# Side-chain changes in a nanobody directed at a Bacillota transposon-transfer assisting protein

Target, a transposon-transfer assisting protein from Bacillota or one domain of it: MRFTDDEWMLMMLYSPGTRTGLIAELQTMQKSLTGRDRNLRRWTASLLTKLAEMTDAEYGALDLYPDE

Starting nanobody (VHH): QVQLVESGGGLVQAGGSLRLSCAASGRISSVLAFGWFRQAPGKEREIVGAIRWGEDRTYYADSVRGRVTISRDYAQNTVYLQMNSLKPEDTAVYYCAAFLNPDDPDVGPGDSLLYWGQGTQVTVSS

Folding the sequences together gives this model.
């Protein structure tokens, strides 16, 4: 699974540590977005699609914090 | 409802260093993270890096990783971008951004979840 820089940023900023938790957080964000949040809406929708297509094990193997 | 003011931009020679500052004001309690973005003429705005507010968890884009550091002064509501080993391709307008917590009860209909500063120009000469 490939992620864009924007999608990596969103995962690092919003993830509670699990795939399902991140999906829930992004869905909450998606409900609050307005027309002024066009970029954030696009990034969130793309990321949600990718998260739905992967397993929890695949998500757990991601290195979300490579700089720590 | 979050105001961001960038400063510290300017002209610098290739190989040099520069530190940008972003002073935040307004509803800071609703901010989850701050980010630094940049936009070169004729290009799309792109992420440079981000920092979660309240914990020093950071992200850096691959193009700048190893050359930049994001830090904060929590007491002054200020975020910094330290840039080293600057290259002419780093020439851009740099923007500070604030990402609000979508779970915050004070974030309602009509509010943005992403606020931008005015930008500060960085020019790297060869």
């Amino acid at each position: 699974m490939r992620f864009t820089d924007d999608e990596w940023m969103l995962m690092m900023l919003y993830s509670p540590g699990t795939r399902t938790g991140l999906i829930a957080e992004l869905q909450t964000m998606q409900k609050s977005l307005t027309g002024r949040d066009r970029n954030l809406r696009r990034w969130t929708a793309s990321l949600l699609t990718k998260l739905a297509e992967m397993t929890d094990a695949e998500y757990g193997a991601l290195d979300l914090y490579p700089d720590e | 409802q979050v105001q961001l003011v960038e400063s510290g931009g300017g002209l610098v020679q290739a190989g040099g260093s520069l530190r940008l500052s972003c002073a935040a004001s307004g509803r800071i309690s609703s901010v989850l993270a701050f980010g630094w973005f940049r936009q070169a003429p004729g290009k799309e705005r792109e992420i440079v890096g981000a920092i979660r507010w309240g914990e020093d968890r950071t992200y850096y884009a691959d193009s700048v990783r190893g050359r930049v550091t994001i830090s904060r002064d929590y007491a002054q509501n200020t975020v910094y971008l330290q840039m080293n080993s600057l290259k002419p391709e780093d020439t851009a307008v740099y923007y500070c951004a604030a990402f609000l917590n979508p779970d915050d009860p004070d974030v309602g209909p009509g509010d943005s979840l992403l606020y931008w500063g005015q930008g500060t120009q960085v020019t790297v000469s060869s």

The site is largely helical. In the starting complex, the nanobody's CDR2 and nearby framework cover target Trp8, Met9, Met12 and Leu13 and reach the acidic C-terminal tail. CDR1 meets target Leu13 and Tyr14, while CDR3 extends across Met29, Ser32, Asp37 and Leu40.

None of these nanobodies has been made or assayed, and every structure and binding effect is a computed prediction. Each step is compared with the parent sequence, the best design up to that point. Mutations always belong to the nanobody, which is numbered sequentially rather than by an antibody scheme.

## 1. S112I

Ser112, in CDR3, only grazes target Thr34, Arg36 and Asp37. Isoleucine is predicted to bind more tightly, and the variant becomes the parent sequence. Ile112 packs against target Arg36, and nanobody Leu114 gains contact with target Trp43. The larger nonpolar side chain probably helps seat this end of the loop.

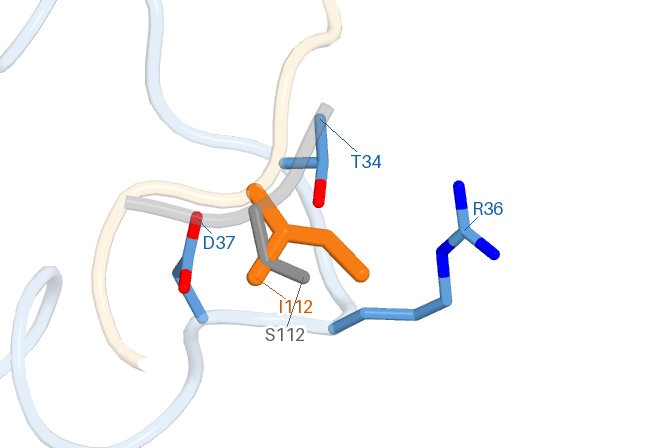
S112I beside target Thr34, Arg36 and Asp37, with the old side chain in gray, the new one in orange and target residues in blue. These views use one predicted model apiece and draw its polar contacts as dashes; the text follows the consensus of the predictions, so the two can differ.

## 2. Y59W

Tyr59, in CDR2, rests on target Trp8, Met9 and Met12. Tryptophan is predicted to be neutral and is not adopted. It keeps these contacts and also lies against target Asp5 and Pro66, so the patch appears to accept a larger ring without rewarding it.

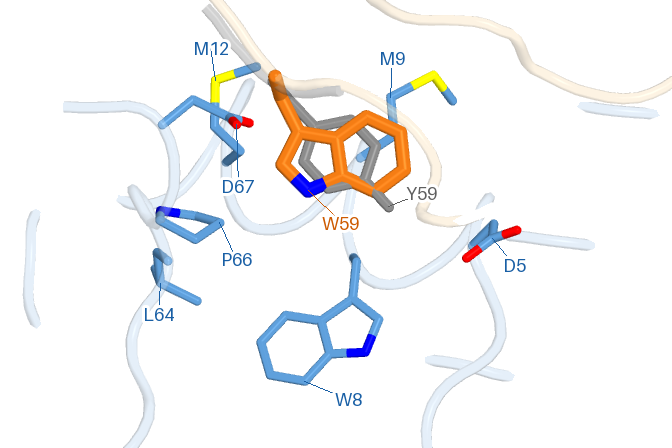
Y59W among target Asp5, Trp8, Met9, Met12 and Pro66.

## 3. A50D

Ala50, in CDR2, sits against target Leu13. The aspartate variant is predicted to bind far more weakly and is discarded. Asp50 makes little contact with target Met9 or Leu13, and nanobody Tyr59 loses its hold on Met9. A carboxylate is probably costly here because these nonpolar neighbours cannot replace the water it sheds.

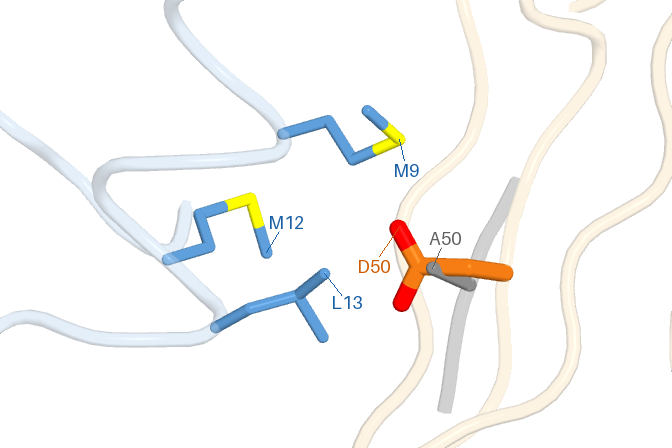
A50D near target Met9, Met12 and Leu13.

## 4. Y59Q+P109R

Tyr59 covers target Trp8, Met9 and Met12, whereas Pro109, in CDR3, merely brushes target Ser32. The pair scores below the parent sequence and is dropped. Gln59 retains only Met12, and Arg109 scarcely reaches target Lys31. Lost packing at position 59 is a plausible cause, although removing the proline may also matter.

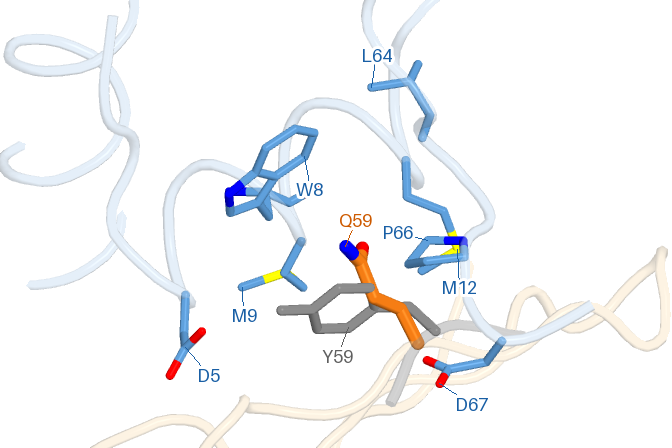
Y59Q with target Trp8, Met9, Met12 and neighbouring residues.

## 5. Y59N+L114Y

Tyr59 is replaced together with Leu114, a CDR3 residue that packs on target Leu40 and Trp43 and hydrogen-bonds through its backbone to Asp37. The variant is predicted to bind much worse and is not kept. The nanobody shifts, leaving Asn59 on target Met12 alone and Tyr114 on target Met9. With both hydrophobic patches disturbed, neither mutation can be singled out.

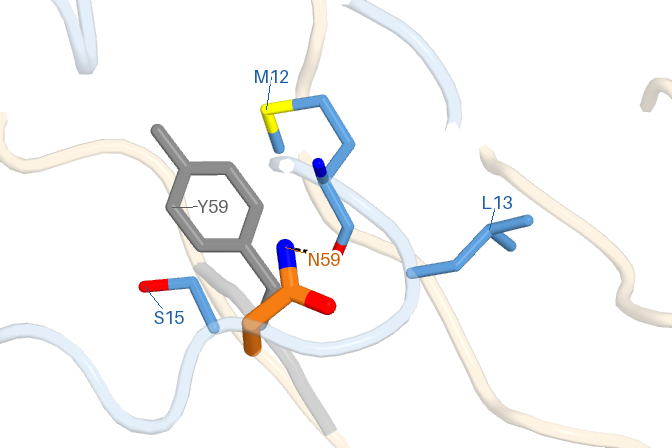
Y59N near target Met12, Leu13 and Ser15, with the old nanobody laid onto the new pose.

## 6. L32Y+P102D

Leu32, in CDR1, and Pro102, in CDR3, both contact target Tyr14, and the proline also touches Met29. The combination is predicted to be strongly deleterious, so the parent sequence stands. Tyr32 and Asp102 form hydrogen bonds to the backbone of target Leu13 and Met29, respectively, but position 102 leaves Tyr14. The new bonds may not repay the loss of a rigid, nonpolar ring and the added charge near target Glu25.

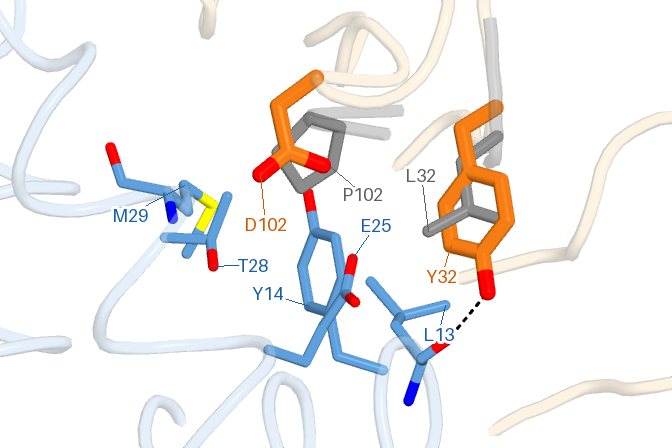
L32Y+P102D with target Leu13, Tyr14, Glu25, Thr28 and Met29.

## 7. F99A

Phe99, in CDR3, contacts target Met9, Leu13, Tyr14 and Leu40. Alanine scores far below the parent sequence and is rejected. It keeps only Leu13 and Tyr14, and the pose shifts, separating nanobody Phe37 from target Trp43. The phenyl ring probably fills the space between the target's helices and steadies the whole arrangement.

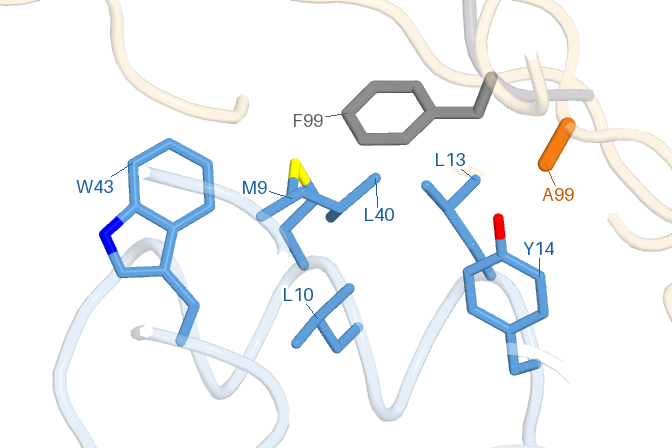
F99A amid target Met9, Leu10, Leu13, Tyr14, Leu40 and Trp43.

## 8. A33S+L100F

Ala33, in CDR1, touches target Leu13, and the backbone of Leu100, in CDR3, hydrogen-bonds to target Tyr14. This variant is predicted to bind more weakly and is set aside. Ser33 still meets Leu13, but Phe100 loses the hydrogen bond, and nanobody Leu114 leaves target Trp43. The bulky ring may displace CDR3, though the serine's share is unresolved.

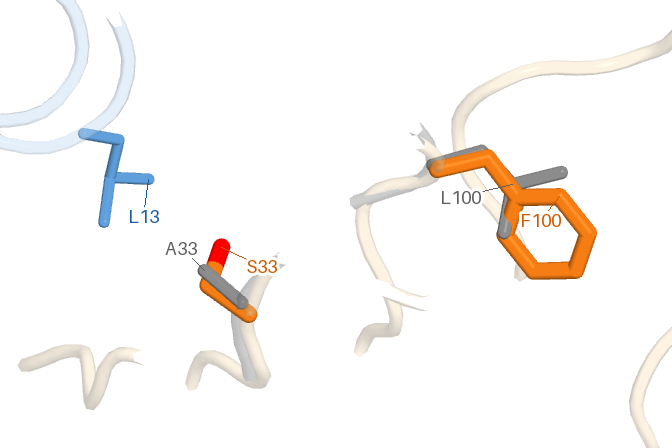
A33S+L100F, with target Leu13 drawn.

## 9. Y59D+L114H

These mutations replace Tyr59, on target Trp8, Met9 and Met12, and Leu114, on target Leu40 and Trp43. Predicted binding is much worse, and the pair is abandoned. No reliable pose emerges, so new contacts cannot be assigned. Polar groups probably suit these nonpolar surfaces poorly, and Asp59 would also bring negative charge toward the target's acidic tail.

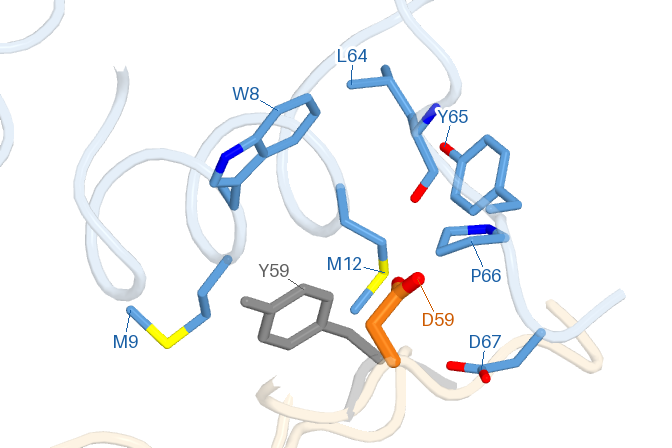
Y59D laid onto the earlier design's pose, near target Trp8, Met9, Met12 and Asp67.

## 10. L100P

Leu100 contributes a backbone hydrogen bond to target Tyr14. Proline is predicted to be beneficial and enters the parent sequence. It preserves that bond and packs against target Leu40. Farther along CDR3, Asp111 and Ile112 form main-chain hydrogen bonds with target Ser32, while Ile112 releases target Arg36 and Leu113 releases target Met29 and Leu33. Proline may restrain the loop in a shape that favors this backbone pairing.

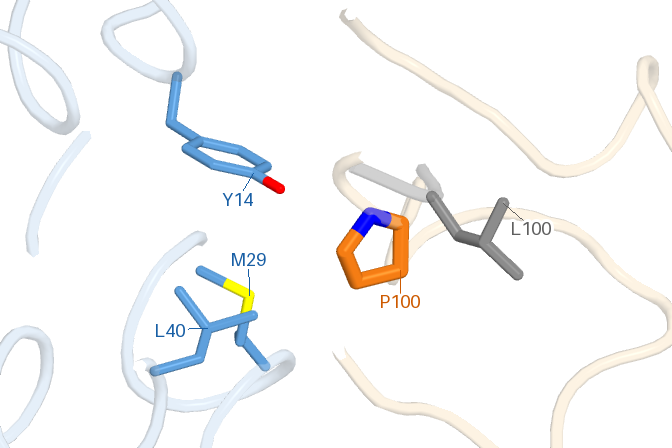
L100P with target Tyr14, Met29 and Leu40.

## 11. A50R+Y59V

Ala50 now contacts target Met9 and Leu13. Tyr59 covers target Trp8, Met9 and Met12 and hydrogen-bonds to Asp5. The double mutant scores far below the parent sequence and is discarded. Its placement is too uncertain to read contacts from. Arginine may be too large for the space at position 50 and valine too short at 59, but their effects are not separated.

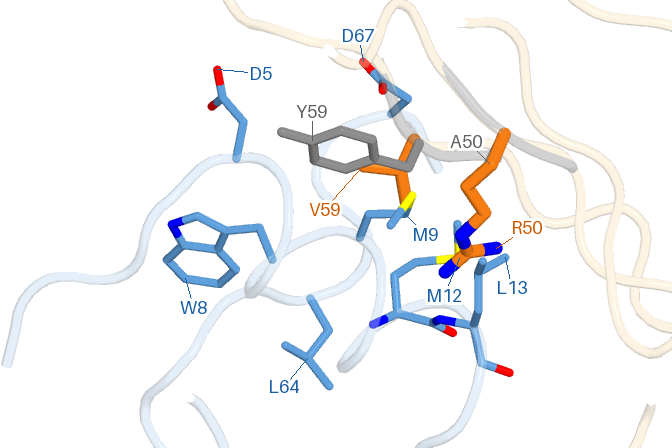
A50R+Y59V laid onto the earlier design's pose, near target Asp5, Trp8, Met9, Met12 and Leu13.

## 12. I51T+D111S

Ile51, in CDR2, has only marginal contact with target Leu13, and Asp111 pairs its backbone with that of target Ser32. The variant is predicted to bind better, and both mutations are carried forward. Contacts at the two positions are unchanged, but nanobody Gly110 gains a main-chain bond to target Lys31, and nanobody Arg57 loses its bond to target Tyr65. Removing a negative charge may help against this acidic target, although the contacts give no clear explanation.

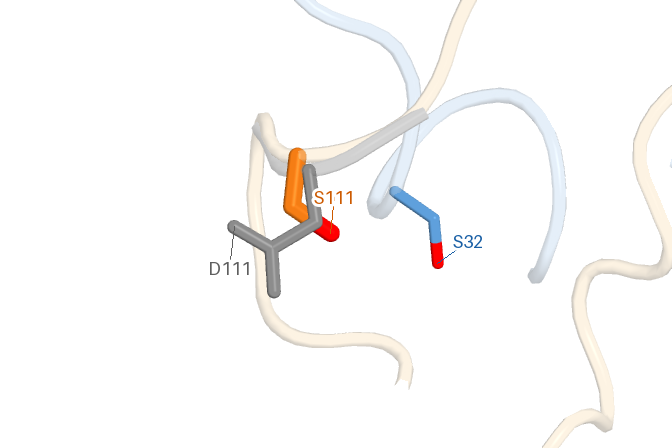
D111S beside target Ser32.

## 13. Y59W

In the current parent sequence, Tyr59 still packs on target Trp8, Met9 and Met12 and hydrogen-bonds to Asp5. Tryptophan scores about level with it, so tyrosine stays. Trp59 gives up the hydrogen bonds but adds packing on target Asp5 and Pro66, and the backbone of nanobody Tyr60 bonds to target Asp67. The gains and losses appear to cancel.

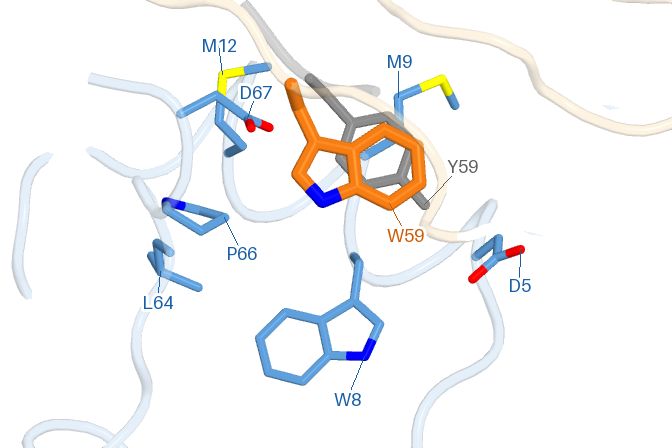
Y59W with target Asp5, Trp8, Met9, Met12, Pro66 and Asp67.

## 14. R52E

Arg52, in CDR2, lies against target Leu13 and hydrogen-bonds to its backbone. Glutamate is predicted to be deleterious and is not retained. It hardly contacts target Met12 or Leu13. Arginine can donate a hydrogen bond to an exposed carbonyl near the end of a helix, whereas glutamate cannot, which probably contributes to the loss.

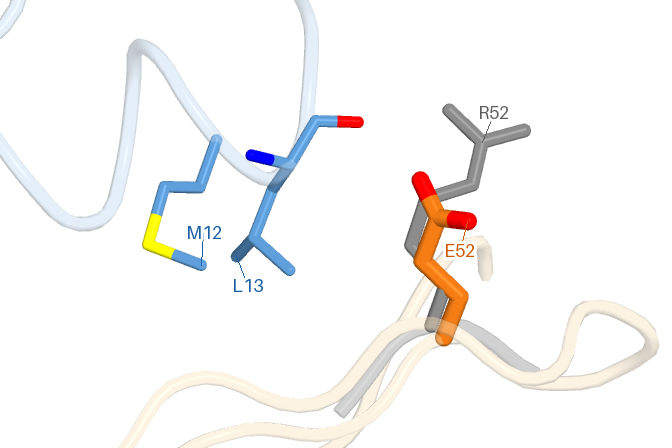
R52E near target Met12 and Leu13.

## 15. A33G+Y59R

Ala33 packs on target Leu13, while Tyr59 joins target Asp5 to the Trp8, Met9 and Met12 patch. The pair is predicted to bind more tightly and becomes the parent sequence. Gly33 is almost clear of Leu13. Arg59 loses the Asp5 bonds but keeps the patch, adds target Pro66 and hydrogen-bonds to the backbone of target Asp63 and Leu64. Its long chain seems to replace the ring's packing while its charged tip secures the tail, though glycine may share the credit.

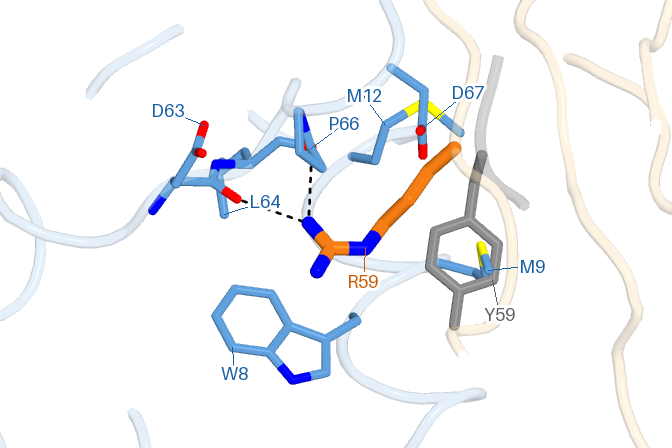
Y59R among target Trp8, Met9, Met12, Asp63, Leu64 and Pro66.

## 16. L114V

Leu114 packs against target Leu40 and Trp43 and bonds through its backbone to Asp37. Valine is predicted to bind far more weakly, and leucine is retained. Val114 keeps Asp37 and Leu40 but falls short of Trp43, while nanobody Phe99 loses target Leu10 and Tyr14. Shortening this side chain apparently unsettles the neighbouring packing as well.

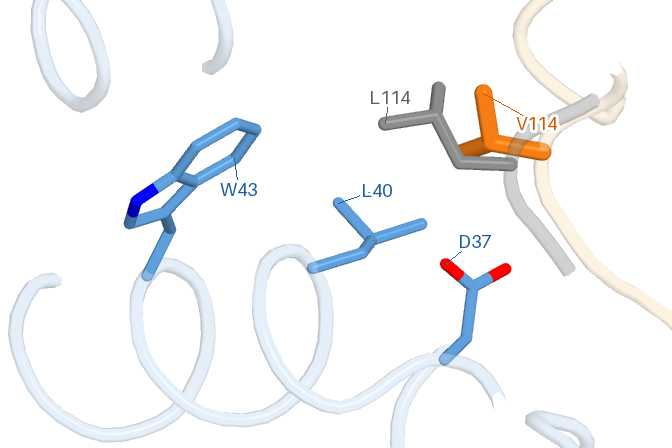
L114V with target Asp37, Leu40 and Trp43.

## 17. F99L+L114I

Phe99 now contacts target Leu10, Leu13 and Tyr14, and Leu114 remains on target Leu40 and Trp43. The variant scores below the parent sequence and is dropped. Ile114 preserves leucine's contacts, but Leu99 trades Leu10 and Tyr14 for target Met9. This points toward the missing aromatic ring, although isoleucine's different branching could also carry a cost.

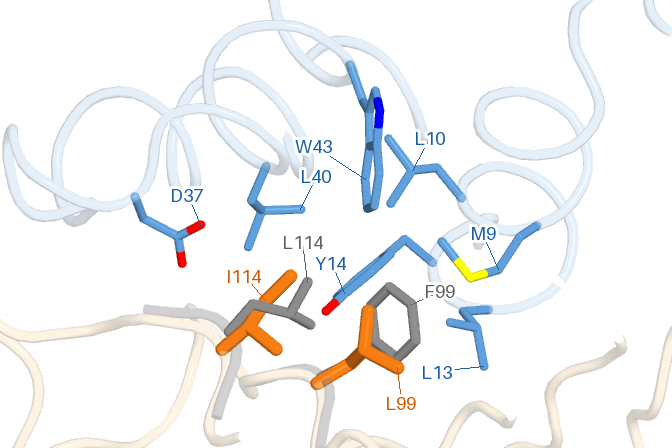
F99L+L114I among target Met9, Leu10, Leu13, Tyr14, Asp37, Leu40 and Trp43.

## 18. R57I

Arg57, in CDR2, packs on target Tyr65 and hydrogen-bonds to it and to the backbone of target Ser15. Isoleucine is predicted to be neutral, leaving the parent sequence unchanged. Ile57 packs against target Met12, Tyr65 and Glu68, while nanobody Arg52 takes over the bonds to Ser15 and Tyr65. That compensation may explain the tolerance.

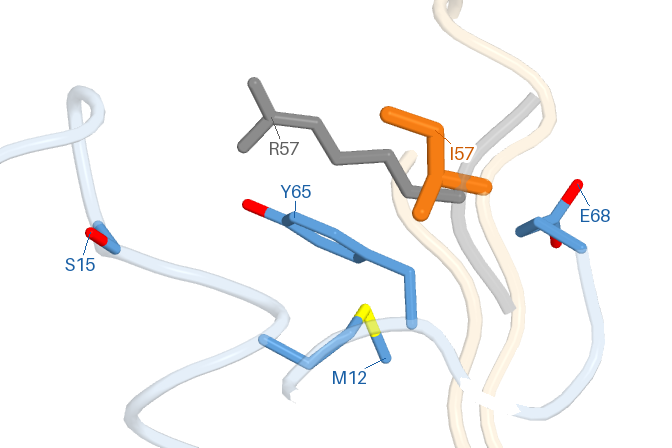
R57I with target Met12, Ser15, Tyr65 and Glu68.

## The resulting design and the target's preferences

The best design, from step 15, carries A33G+I51T+Y59R+L100P+D111S+S112I. It is predicted to bind far better than the starting nanobody, and its interface is modelled with confidence.

Final sequence: QVQLVESGGGLVQAGGSLRLSCAASGRISSVLGFGWFRQAPGKEREIVGATRWGEDRTRYADSVRGRVTISRDYAQNTVYLQMNSLKPEDTAVYYCAAFPNPDDPDVGPGSILLYWGQGTQVTVSS

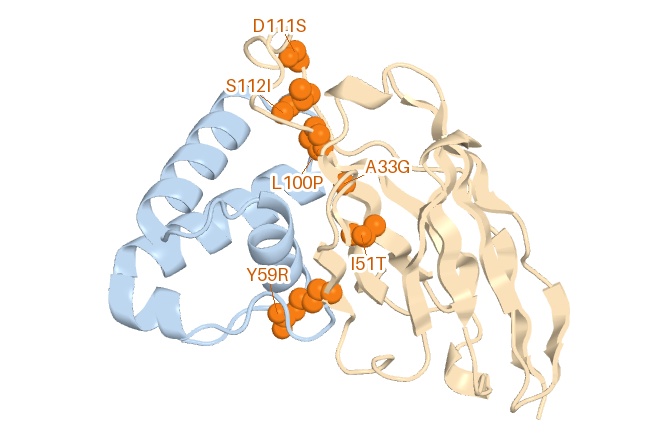
The whole final complex, with the target in pale blue, the nanobody in pale orange and side chains that differ from the start as orange spheres.

The predictions favor a well-filled hydrophobic centre. Nanobody position 99 prefers an aromatic ring against target Leu10, Leu13 and Tyr14, and position 114 prefers leucine, which reaches both target Leu40 and Trp43. Position 50 does best as a small, uncharged alanine beside target Met9 and Leu13. In CDR3, Pro100 and Ile112 are each favored, and the backbone of residues 110 to 112 pairs with target Ser32.

In CDR2, the models favor a long or aromatic side chain at position 59 to cover target Trp8, Met9 and Met12. Tyrosine and tryptophan are comparable, while arginine, tested only alongside Gly33, also binds the tail's backbone in the model. Arg52 is preferred as a donor to the backbone of target Leu13, whereas position 57 tolerates isoleucine.

The changes predicted to be unfavorable are acidic residues at 50 or 52 and smaller side chains at 99 or 114. Shorter side chains at 59, phenylalanine at 100 and aspartate at 102 also warrant caution, though each appears only in a double mutant. Throughout, added contacts or hydrogen bonds do not by themselves ensure tighter predicted binding.